# Designing a minibinder for LSm5

The target is the U6 snRNA-associated Sm-like protein LSm5.

Target sequence: MASQILPLELIDRCIGSRIWVIMKNDREFSGTLLGFDDFVNMVLEDVTEFEITAEGTKKTSLNQTLLNGNNICMLIPGSNGPED

Starting binder sequence: FMRWLYVIPGLDKKGRPEDLFVNFVLEEGDDPEEEMEEWLERIRKFLKKNMKGATDKKIEKWLEEVKKNMEKFIVKFKKEVKKEFKRKGIPPPN

Predicted starting complex, target first:
């Protein structure tokens, strides 16, 4: 089933668009996807980092960040991230 | 390591993301069934939180499909780990 559609081609079509990235360590990022490689390492710009703690969600703004593909759990194209 | 990237279509119809991409990565030393269960729980929490109006039936349908595909990937991963154990002269895990 997964081999019918090449997911990397679908992600490539999202370059220039907002993307919501959920990491293994309960951190989340939203930003504009600038690019990625075959290992799904991603560069985002206009980034909001969401750190989910027992005290609530902390938001941090970043101009640009590099996300390691091995730590990426889920990707949601066309989203500005969680509302809370 | 081995990476599996899967797409769940039709996530949100009101200007929310249409698709969910799952990036499942397994490395040597991982317990693949344990990792799969952790990934599935993260996906379940995400769907319950973000799929407004979604029924438990619809969420379960998507999780079942994801699990089937993860299980296929785990079989491939176990074959690769078995090859590594043979190459290093270490008995493969059963």
């Amino acid at each position: 089933m997964a081999s019918q559609i090449l997911p990397l081609e679908l992600i490539d079509r999202c370059i220039g668009s907002r993307i919501w990235v959920i990491m293994k360590n309960d951190r989340e990022f939203s930003g504009t996807l600038l690019g990625f490689d075959d290992f799904v390492n991603m560069v985002l710009e206009d980034v909001t980092e969401f750190e989910i703690t027992a005290e609530g969600t902390k938001k941090t703004s970043l101009n640009q960040t590099l996300l390691n593909g091995n730590n990426i759990c889920m990707l949601i194209p066309g989203s500005n991230g969680p509302e809370d | 390591f081995m990476r599996w990237l899967y797409v769940i279509p039709g996530l949100d119809k009101k200007g929310r993301p249409e698709d969910l991409f799952v990036n499942f990565v397994l490395e040597e030393g991982d317990d693949p069934e344990e990792e799969m269960e952790e990934w599935l729980e993260r996906i379940r929490k995400f769907l319950k939180k973000n799929m407004k109006g979604a029924t438990d039936k619809k969420i379960e349908k998507w999780l079942e499909e994801v699990k089937k595909n993860m299980e296929k990937f785990i079989v491939k991963f176990k074959k690769e780990v078995k090859k590594e154990f043979k190459r290093k002269g270490i008995p493969p895990p059963n």

All structures and outcomes here are computed predictions about the interface, and none has been checked by experiment.

## The binder's strands and their surroundings

Q: Binder R3, in the first strand, lies against target F39 and V40 and hydrogen-bonds to the F39 backbone. Binder E27, in a loop, grazes target N70. What does R3E/E27G do?

A: The calculation strongly disfavors it, so the starting design stays. The binder cannot be placed reliably on the target. Reversing the charge of a well-engaged arginine is a plausible cause, though glycine could also loosen the loop.

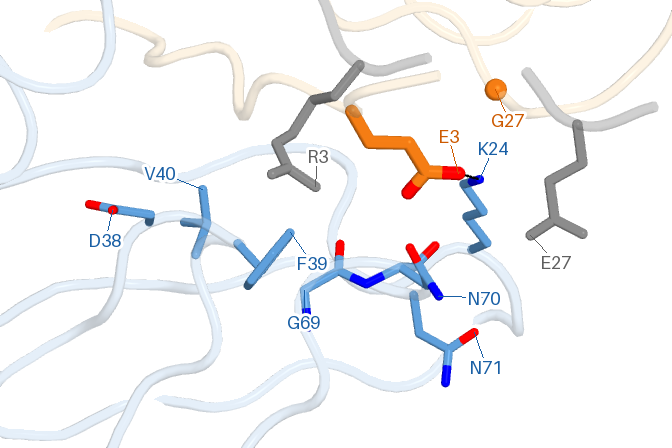
R3E/E27G near target F39, V40 and N70, with old side chains gray, new ones orange and target residues blue. Throughout, dashed lines are the polar contacts of just the one model drawn; a bond that most other predictions lack is treated as absent in the text.

Q: Binder F1 rests on target F39. Binder F21, in the second strand, pairs backbones with target L75 and contacts target P7, L10, I11, L75 and P77. How does F1S/F21I fare?

A: It is far superior by the score and becomes the best design so far. S1 only brushes target N70, while I21 keeps everything but P7. Binder V7 and D19 now reach target L10, and binder L5 reaches target V40, though binder N50 leaves target W20. The compact, strand-favoring isoleucine may let its neighbors settle closer, but either mutation could contribute.

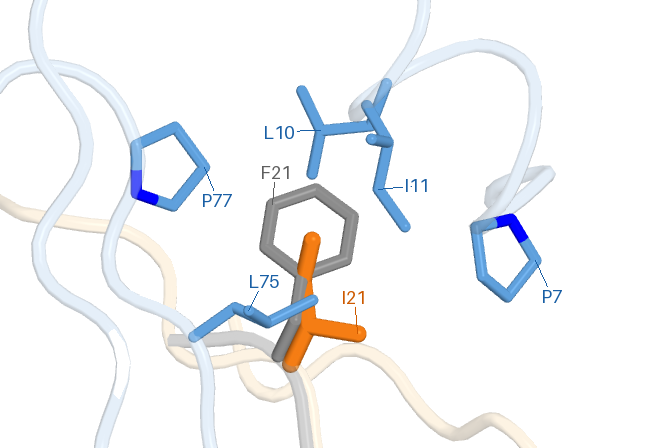
F21I among target P7, L10, I11, L75 and P77.

Q: On the second strand, binder E18 touches target I76 and sits near the similarly charged target D84. Binder L20 covers target M74 and I76. What about E18M/L20I?

A: The pair is predicted to strengthen binding and is carried forward. M18 retains I76, I20 touches only M74, and binder R16 gains a hydrogen bond to the target D84 backbone. Binder L5 loses target V40. Relief of charge repulsion may outweigh the lost packing.

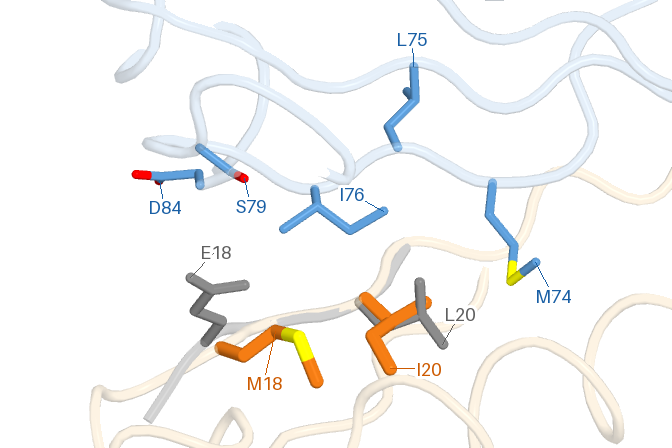
E18M/L20I beside target M74, I76 and D84.

Q: Binder E27 skims target N70, binder I43 in the first helix meets target M74, and binder W62 in the second helix has no lasting target contact. Does E27K/I43V/W62F matter?

A: The design is about level by the score and is not kept. K27 approaches the positive target K24, V43 still meets M74, and F62 stays off the interface. Binder R16 loses a salt bridge to target D84, while binder V22 gains target M74. Such shifts may offset each other.

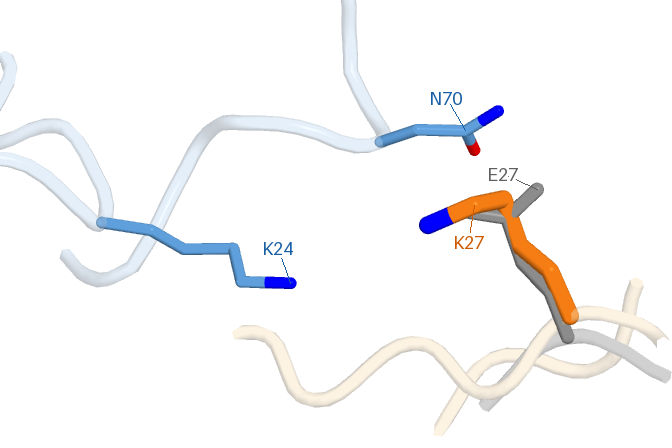
E27K near target K24 and N70.

Q: Binder L11 lies in the first strand without consistently touching the target. What follows from L11I?

A: The calculation is indifferent, and leucine stays. Isoleucine does not engage the target either, which probably explains why this conservative exchange matters so little.

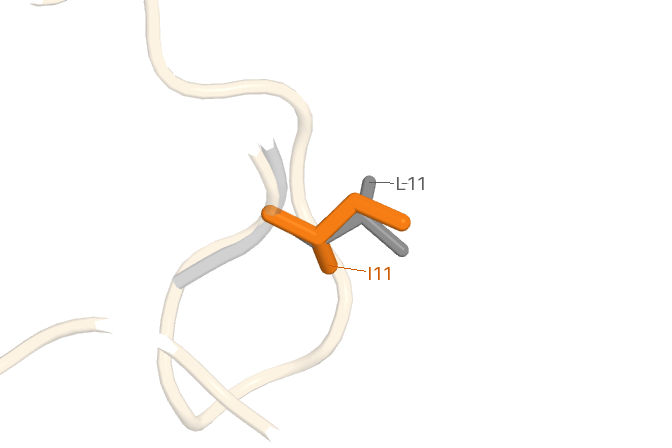
L11I, with no target residue near enough to show.

Q: Binder L5 sits on target P7 and L8, and binder K14 hydrogen-bonds from a loop to the target D84 backbone. Binder I21 nestles among target L10, I11, L75 and P77. Where does L5I/K14Y/I21F rank?

A: It is inferior by the score and is dropped. I5 keeps both partners, but Y14 hardly reaches D84. F21 regains target P7, while binder V7 and D19 lose target L10 and binder R16 loses its bond to the D84 backbone. Phenylalanine may hold its neighbors away, although the losses at D84 could also be responsible.

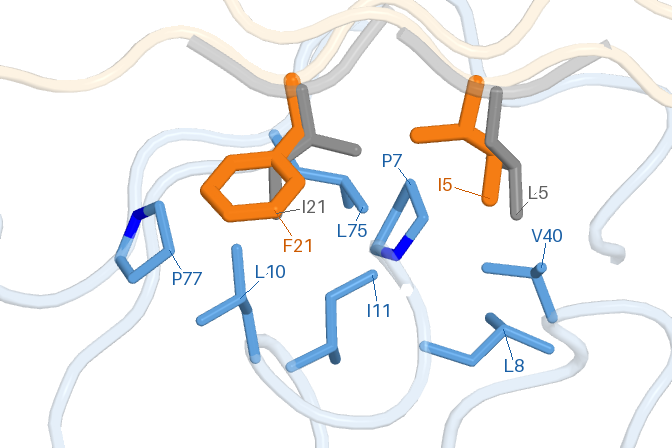
L5I/I21F with target P7, L8, L10, I11 and L75.

Q: Binder I21 occupies that nonpolar patch, and binder E35 in the first helix forms a salt bridge with target K24. What happens with I21R/E35N?

A: Binding is predicted to weaken greatly, and neither mutation is kept. R21 preserves the backbone pairing and hydrogen-bonds to the target L10 backbone, but loses target I11. Binder V7 leaves target P7 and L10, and N35 loses the salt bridge. Placing a charge among nonpolar side chains is probably costly, and the missing bridge may add to that.

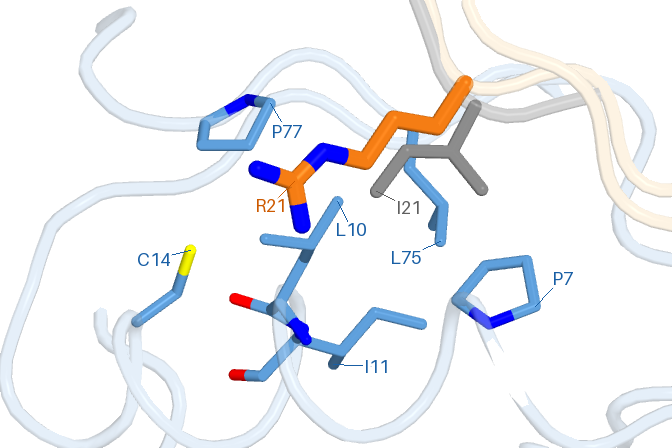
I21R amid target L10, I11, L75 and P77.

Q: Binder L5 contacts target P7 and L8, while binder V25 in the second strand leans on target N70. How does L5M/V25Y compare?

A: It roughly ties with the best design so far, which stays in place. Both new side chains keep the same partners, though binder D19 loses target L10. These sites seem to accept longer side chains without rewarding them.

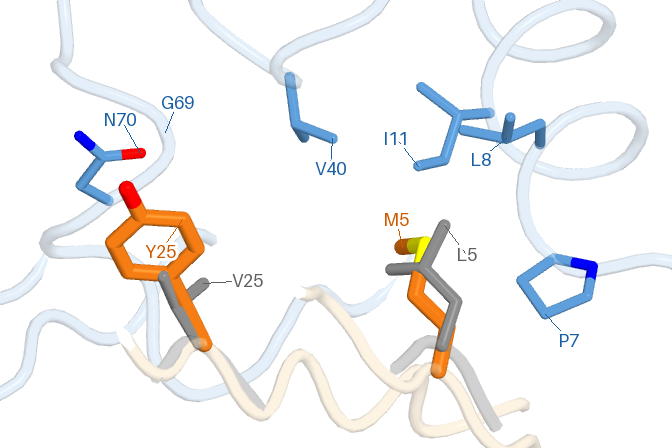
L5M/V25Y near target P7, L8 and N70.

## Around target C73, M74 and I76

Q: Binder I20 touches only target M74. What does returning to leucine, I20L, do?

A: The calculation favors it, making this the best design so far. L20 spans target M74 and I76, and binder R42 gains a hydrogen bond to the target K24 backbone. Leucine branches farther from the backbone, which seems to suit this surface. This also suggests that E18M supplies the benefit in E18M/L20I.

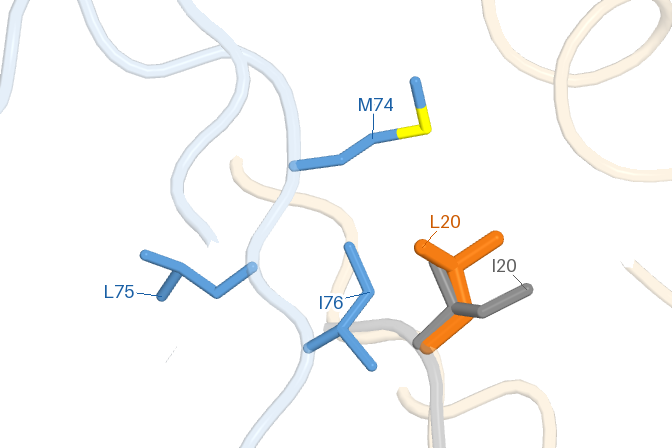
I20L against target M74, L75 and I76.

Q: Binder G10 in the first strand has no regular target partner, and binder M18 touches target I76. Binder W39 in the first helix lies on target K24 and C73. What comes of G10Y/M18L/W39R?

A: This design is superior by the score, and all three mutations are carried forward. Y10 and L18 both contact I76. R39 touches C73 and hydrogen-bonds to its backbone, despite sitting near the positive K24. Binder K14 gains a salt bridge to target D84. Fuller coverage of I76 may help, but no mutation can be singled out.

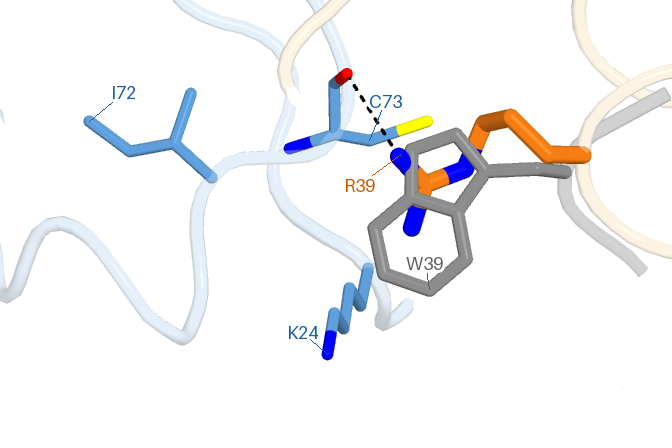
W39R beside target K24, I72 and C73.

Q: Binder D19 rests on target L10, and binder R39 engages target C73 close to target K24. What is the effect of D19A/R39Q?

A: Predicted binding is essentially unchanged, and the pair is set aside. A19 makes only glancing contacts. Q39 keeps the hydrogen bond to C73 without the packing, and binder R42 loses its bonds to the target M23 and K24 backbones. Reduced repulsion may balance those losses.

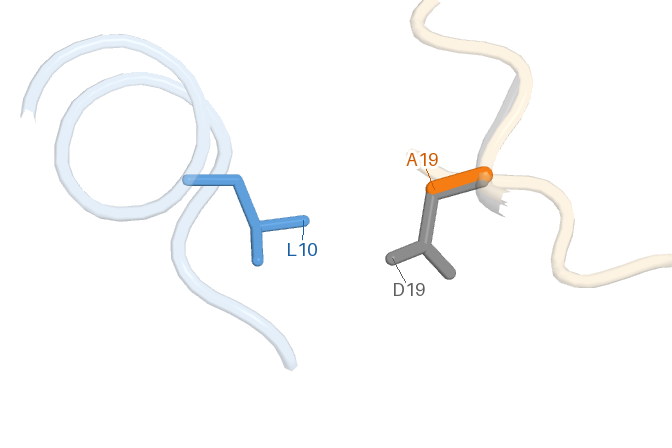
D19A next to target L10.

Q: Binder R3 now hydrogen-bonds to target F39, G69 and N70, and binder I21 sits in the patch around target L75. Binder F46 in the first helix covers target W20, I22, M74 and I76. What about R3E/I21T/F46L?

A: It is far inferior by the score and is discarded. No dependable bound arrangement emerges. Charge reversal and reduced nonpolar packing could both contribute, and the shared outcome with R3E/E27G casts suspicion on R3E.

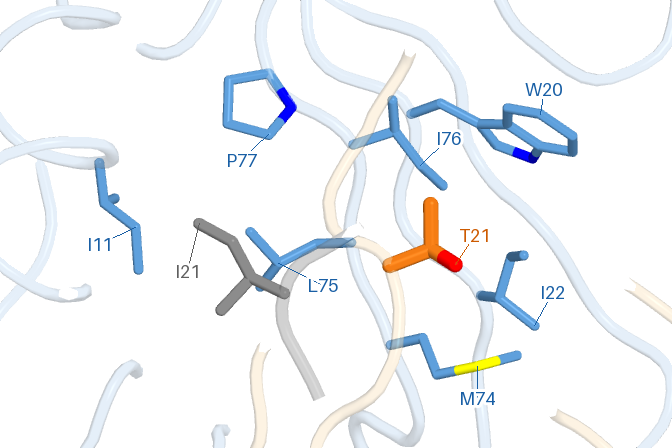
I21T laid onto the earlier design's pose, with target I11, L75 and P77.

## The first strand and the neighboring polar contacts

Q: Binder Y6, in the first strand, only brushes target P7. Does Y6Q make a difference?

A: It is disfavored by the calculation, so tyrosine stays. Q6 still brushes P7, so the local contacts do not explain the result. Elsewhere, binder K14 loses its salt bridge, binder R39 its bond to target C73, and binder N50 the contact it has regained with target W20. The ring may support the binder's own shape.

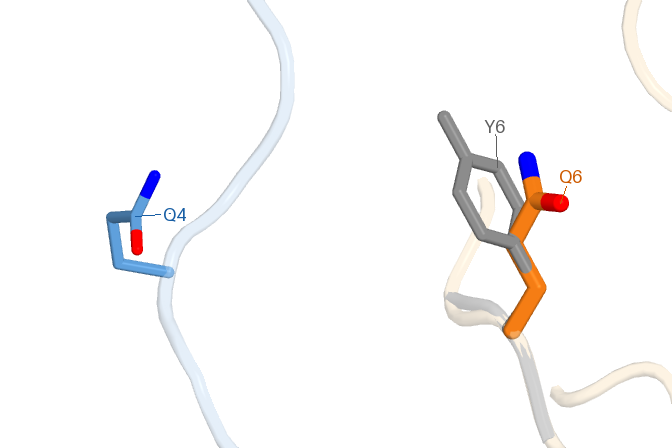
Y6Q near target Q4.

Q: Binder L5 lies against the nonpolar target P7 and L8. What does L5K bring?

A: The result is neutral by the score, and leucine is retained. K5 keeps both partners and adds target V40. Binder R3 gives up V40 and its bonds to the target F39 and G69 backbones. Lysine's hydrocarbon stem can probably stand in for leucine while its charge stays exposed.

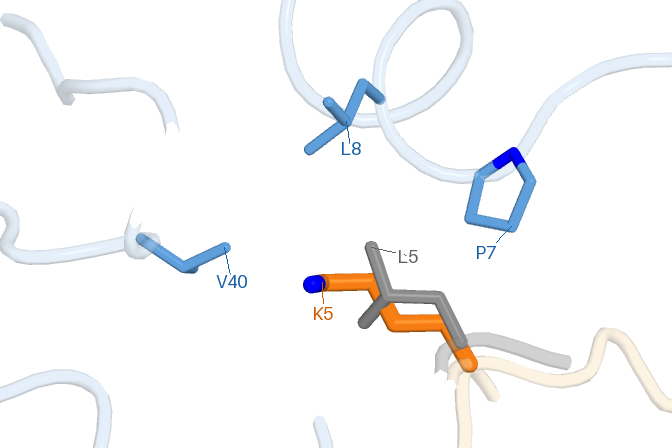
L5K with target P7, L8 and V40.

Q: Binder R3 engages target F39, V40, G69 and N70, while binder I21 meets target L10, I11, L75 and P77. How does R3K/I21R turn out?

A: The calculation heavily disfavors it, and it is dropped. The binder has no trustworthy placement. A charge at position 21 is again a likely burden, and lysine may be unable to reproduce arginine's spread of hydrogen bonds at position 3.

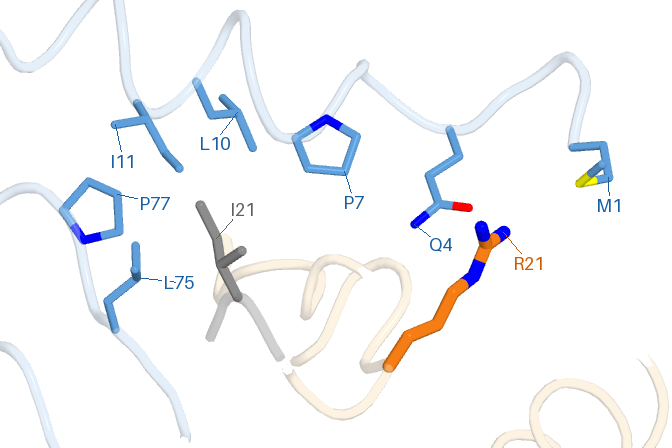
I21R laid onto the earlier design's pose, with target P7, L10, I11, L75 and P77.

Q: In the second strand, binder R16 forms a salt bridge with target D84. Binder N23 hydrogen-bonds to the target G69 and I72 backbones and pairs backbones with target C73. What does R16H/N23M do?

A: It is predicted to weaken binding sharply and is not kept. H16 loses hold of the target. M23 preserves the pairing and touches target V40, G69, I72 and L75, but lacks asparagine's side-chain hydrogen bonds. Binder R3 also shifts from target F39 and G69 toward target D38. Extra nonpolar contact apparently cannot replace these polar links, though the cost cannot be divided between the mutations.

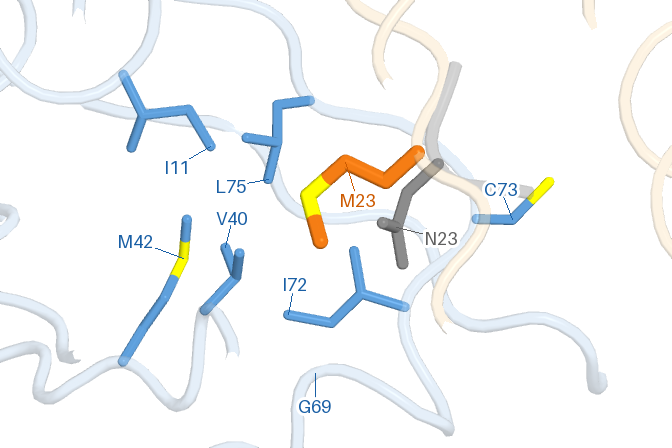
N23M among target V40, G69, I72, C73 and L75.

## The edge beside target P7 and L10

Q: Binder Y6 makes its faint contact with target P7. What happens when Y6F removes the hydroxyl?

A: The two designs are comparable by the score, and Y6 stays. F6 still grazes P7, binder V22 gains target M74, and binder N50 loses target W20. Taken with Y6Q, this suggests that the ring matters more than the hydroxyl.

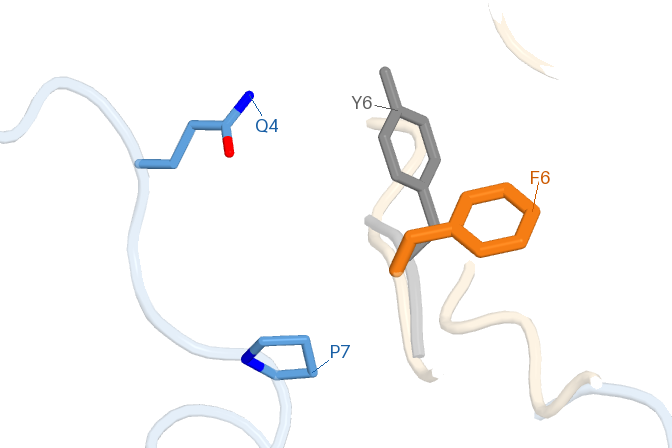
Y6F beside target Q4 and P7.

Q: Binder L11 has no persistent target partner, and binder D19 touches target L10. How does L11P/D19Y fare?

A: The calculation shows no real preference, and neither mutation is adopted. P11 remains off the interface, Y19 keeps L10, and binder K14 loses its salt bridge to target D84. The larger side chain finds no additional partner, which may be why it brings no evident gain.

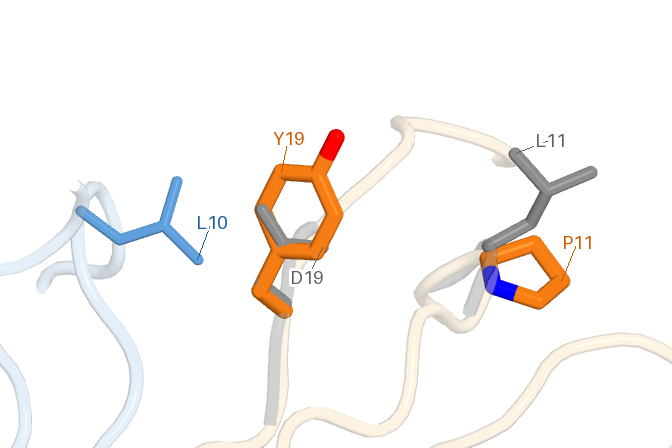
L11P/D19Y with target L10.

Q: Binder D19 lies on target L10, while binder P93, in the terminal loop, does not steadily touch the target. What about D19A/P93S?

A: Predicted binding holds about steady, and the best design so far remains. A19 skims target L10, L75, I76 and P77, and S93 stays unengaged. The side chain at position 19 appears to contribute little.

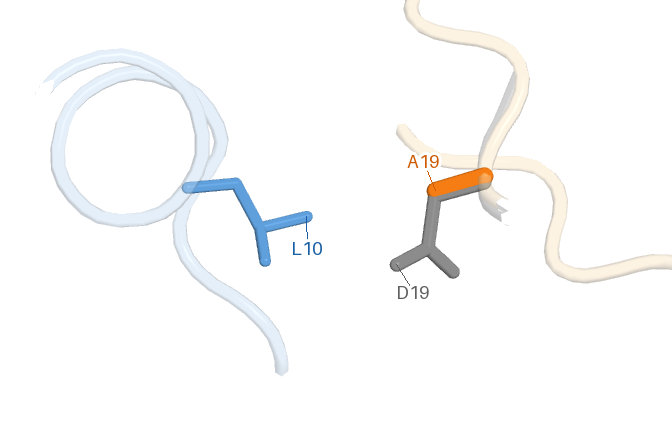
D19A beside target L10.

## The interface as a whole

The best design overall carries F1S/G10Y/E18L/F21I/W39R relative to the start. It is far superior by the score, and its interface is predicted with confidence.

Final binder sequence: SMRWLYVIPYLDKKGRPLDLIVNFVLEEGDDPEEEMEERLERIRKFLKKNMKGATDKKIEKWLEEVKKNMEKFIVKFKKEVKKEFKRKGIPPPN

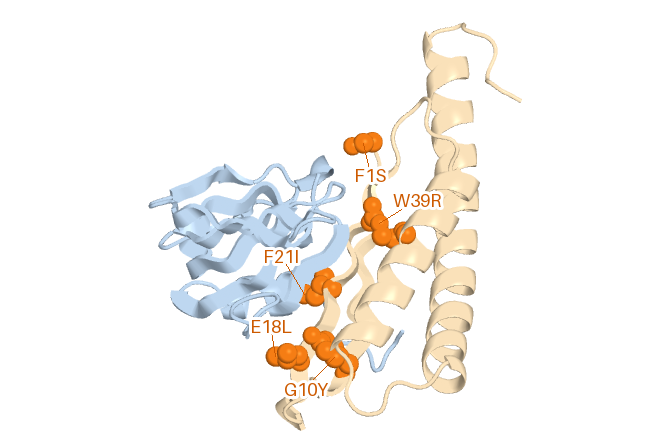
The final complex, with the target pale blue, the binder pale orange and side chains that differ from the start shown as orange spheres.

The predictions favor a binder strand that pairs with the backbone of target C73 and L75 through binder positions 23 and 21. At 21 they favor a compact nonpolar side chain, isoleucine, against target L10, I11, L75 and P77. Designs with phenylalanine, threonine or arginine there rank lower, though always alongside other mutations.

Over target M74 and I76, the favored surface is nonpolar. Leucine over isoleucine at binder position 20 is a preference shown by a single mutation. Binder Y10, L18 and F46 add to the cover, with F46 extending to target W20 and I22.

Around this core, the favored designs keep polar partners: binder N23 for the target G69 and I72 backbones, binder R3 for target F39, G69 and N70, binder R39 and R42 near target C73 and K24, and positive side chains near target D84. An aromatic ring is preferred at binder position 6, while positions 5, 11, 19 and 25 appear tolerant.

The predictions argue against an acidic residue at binder position 3 or beside target D84, a charge in the nonpolar patch at binder position 21, and giving up the polar links of binder R16 and N23 together.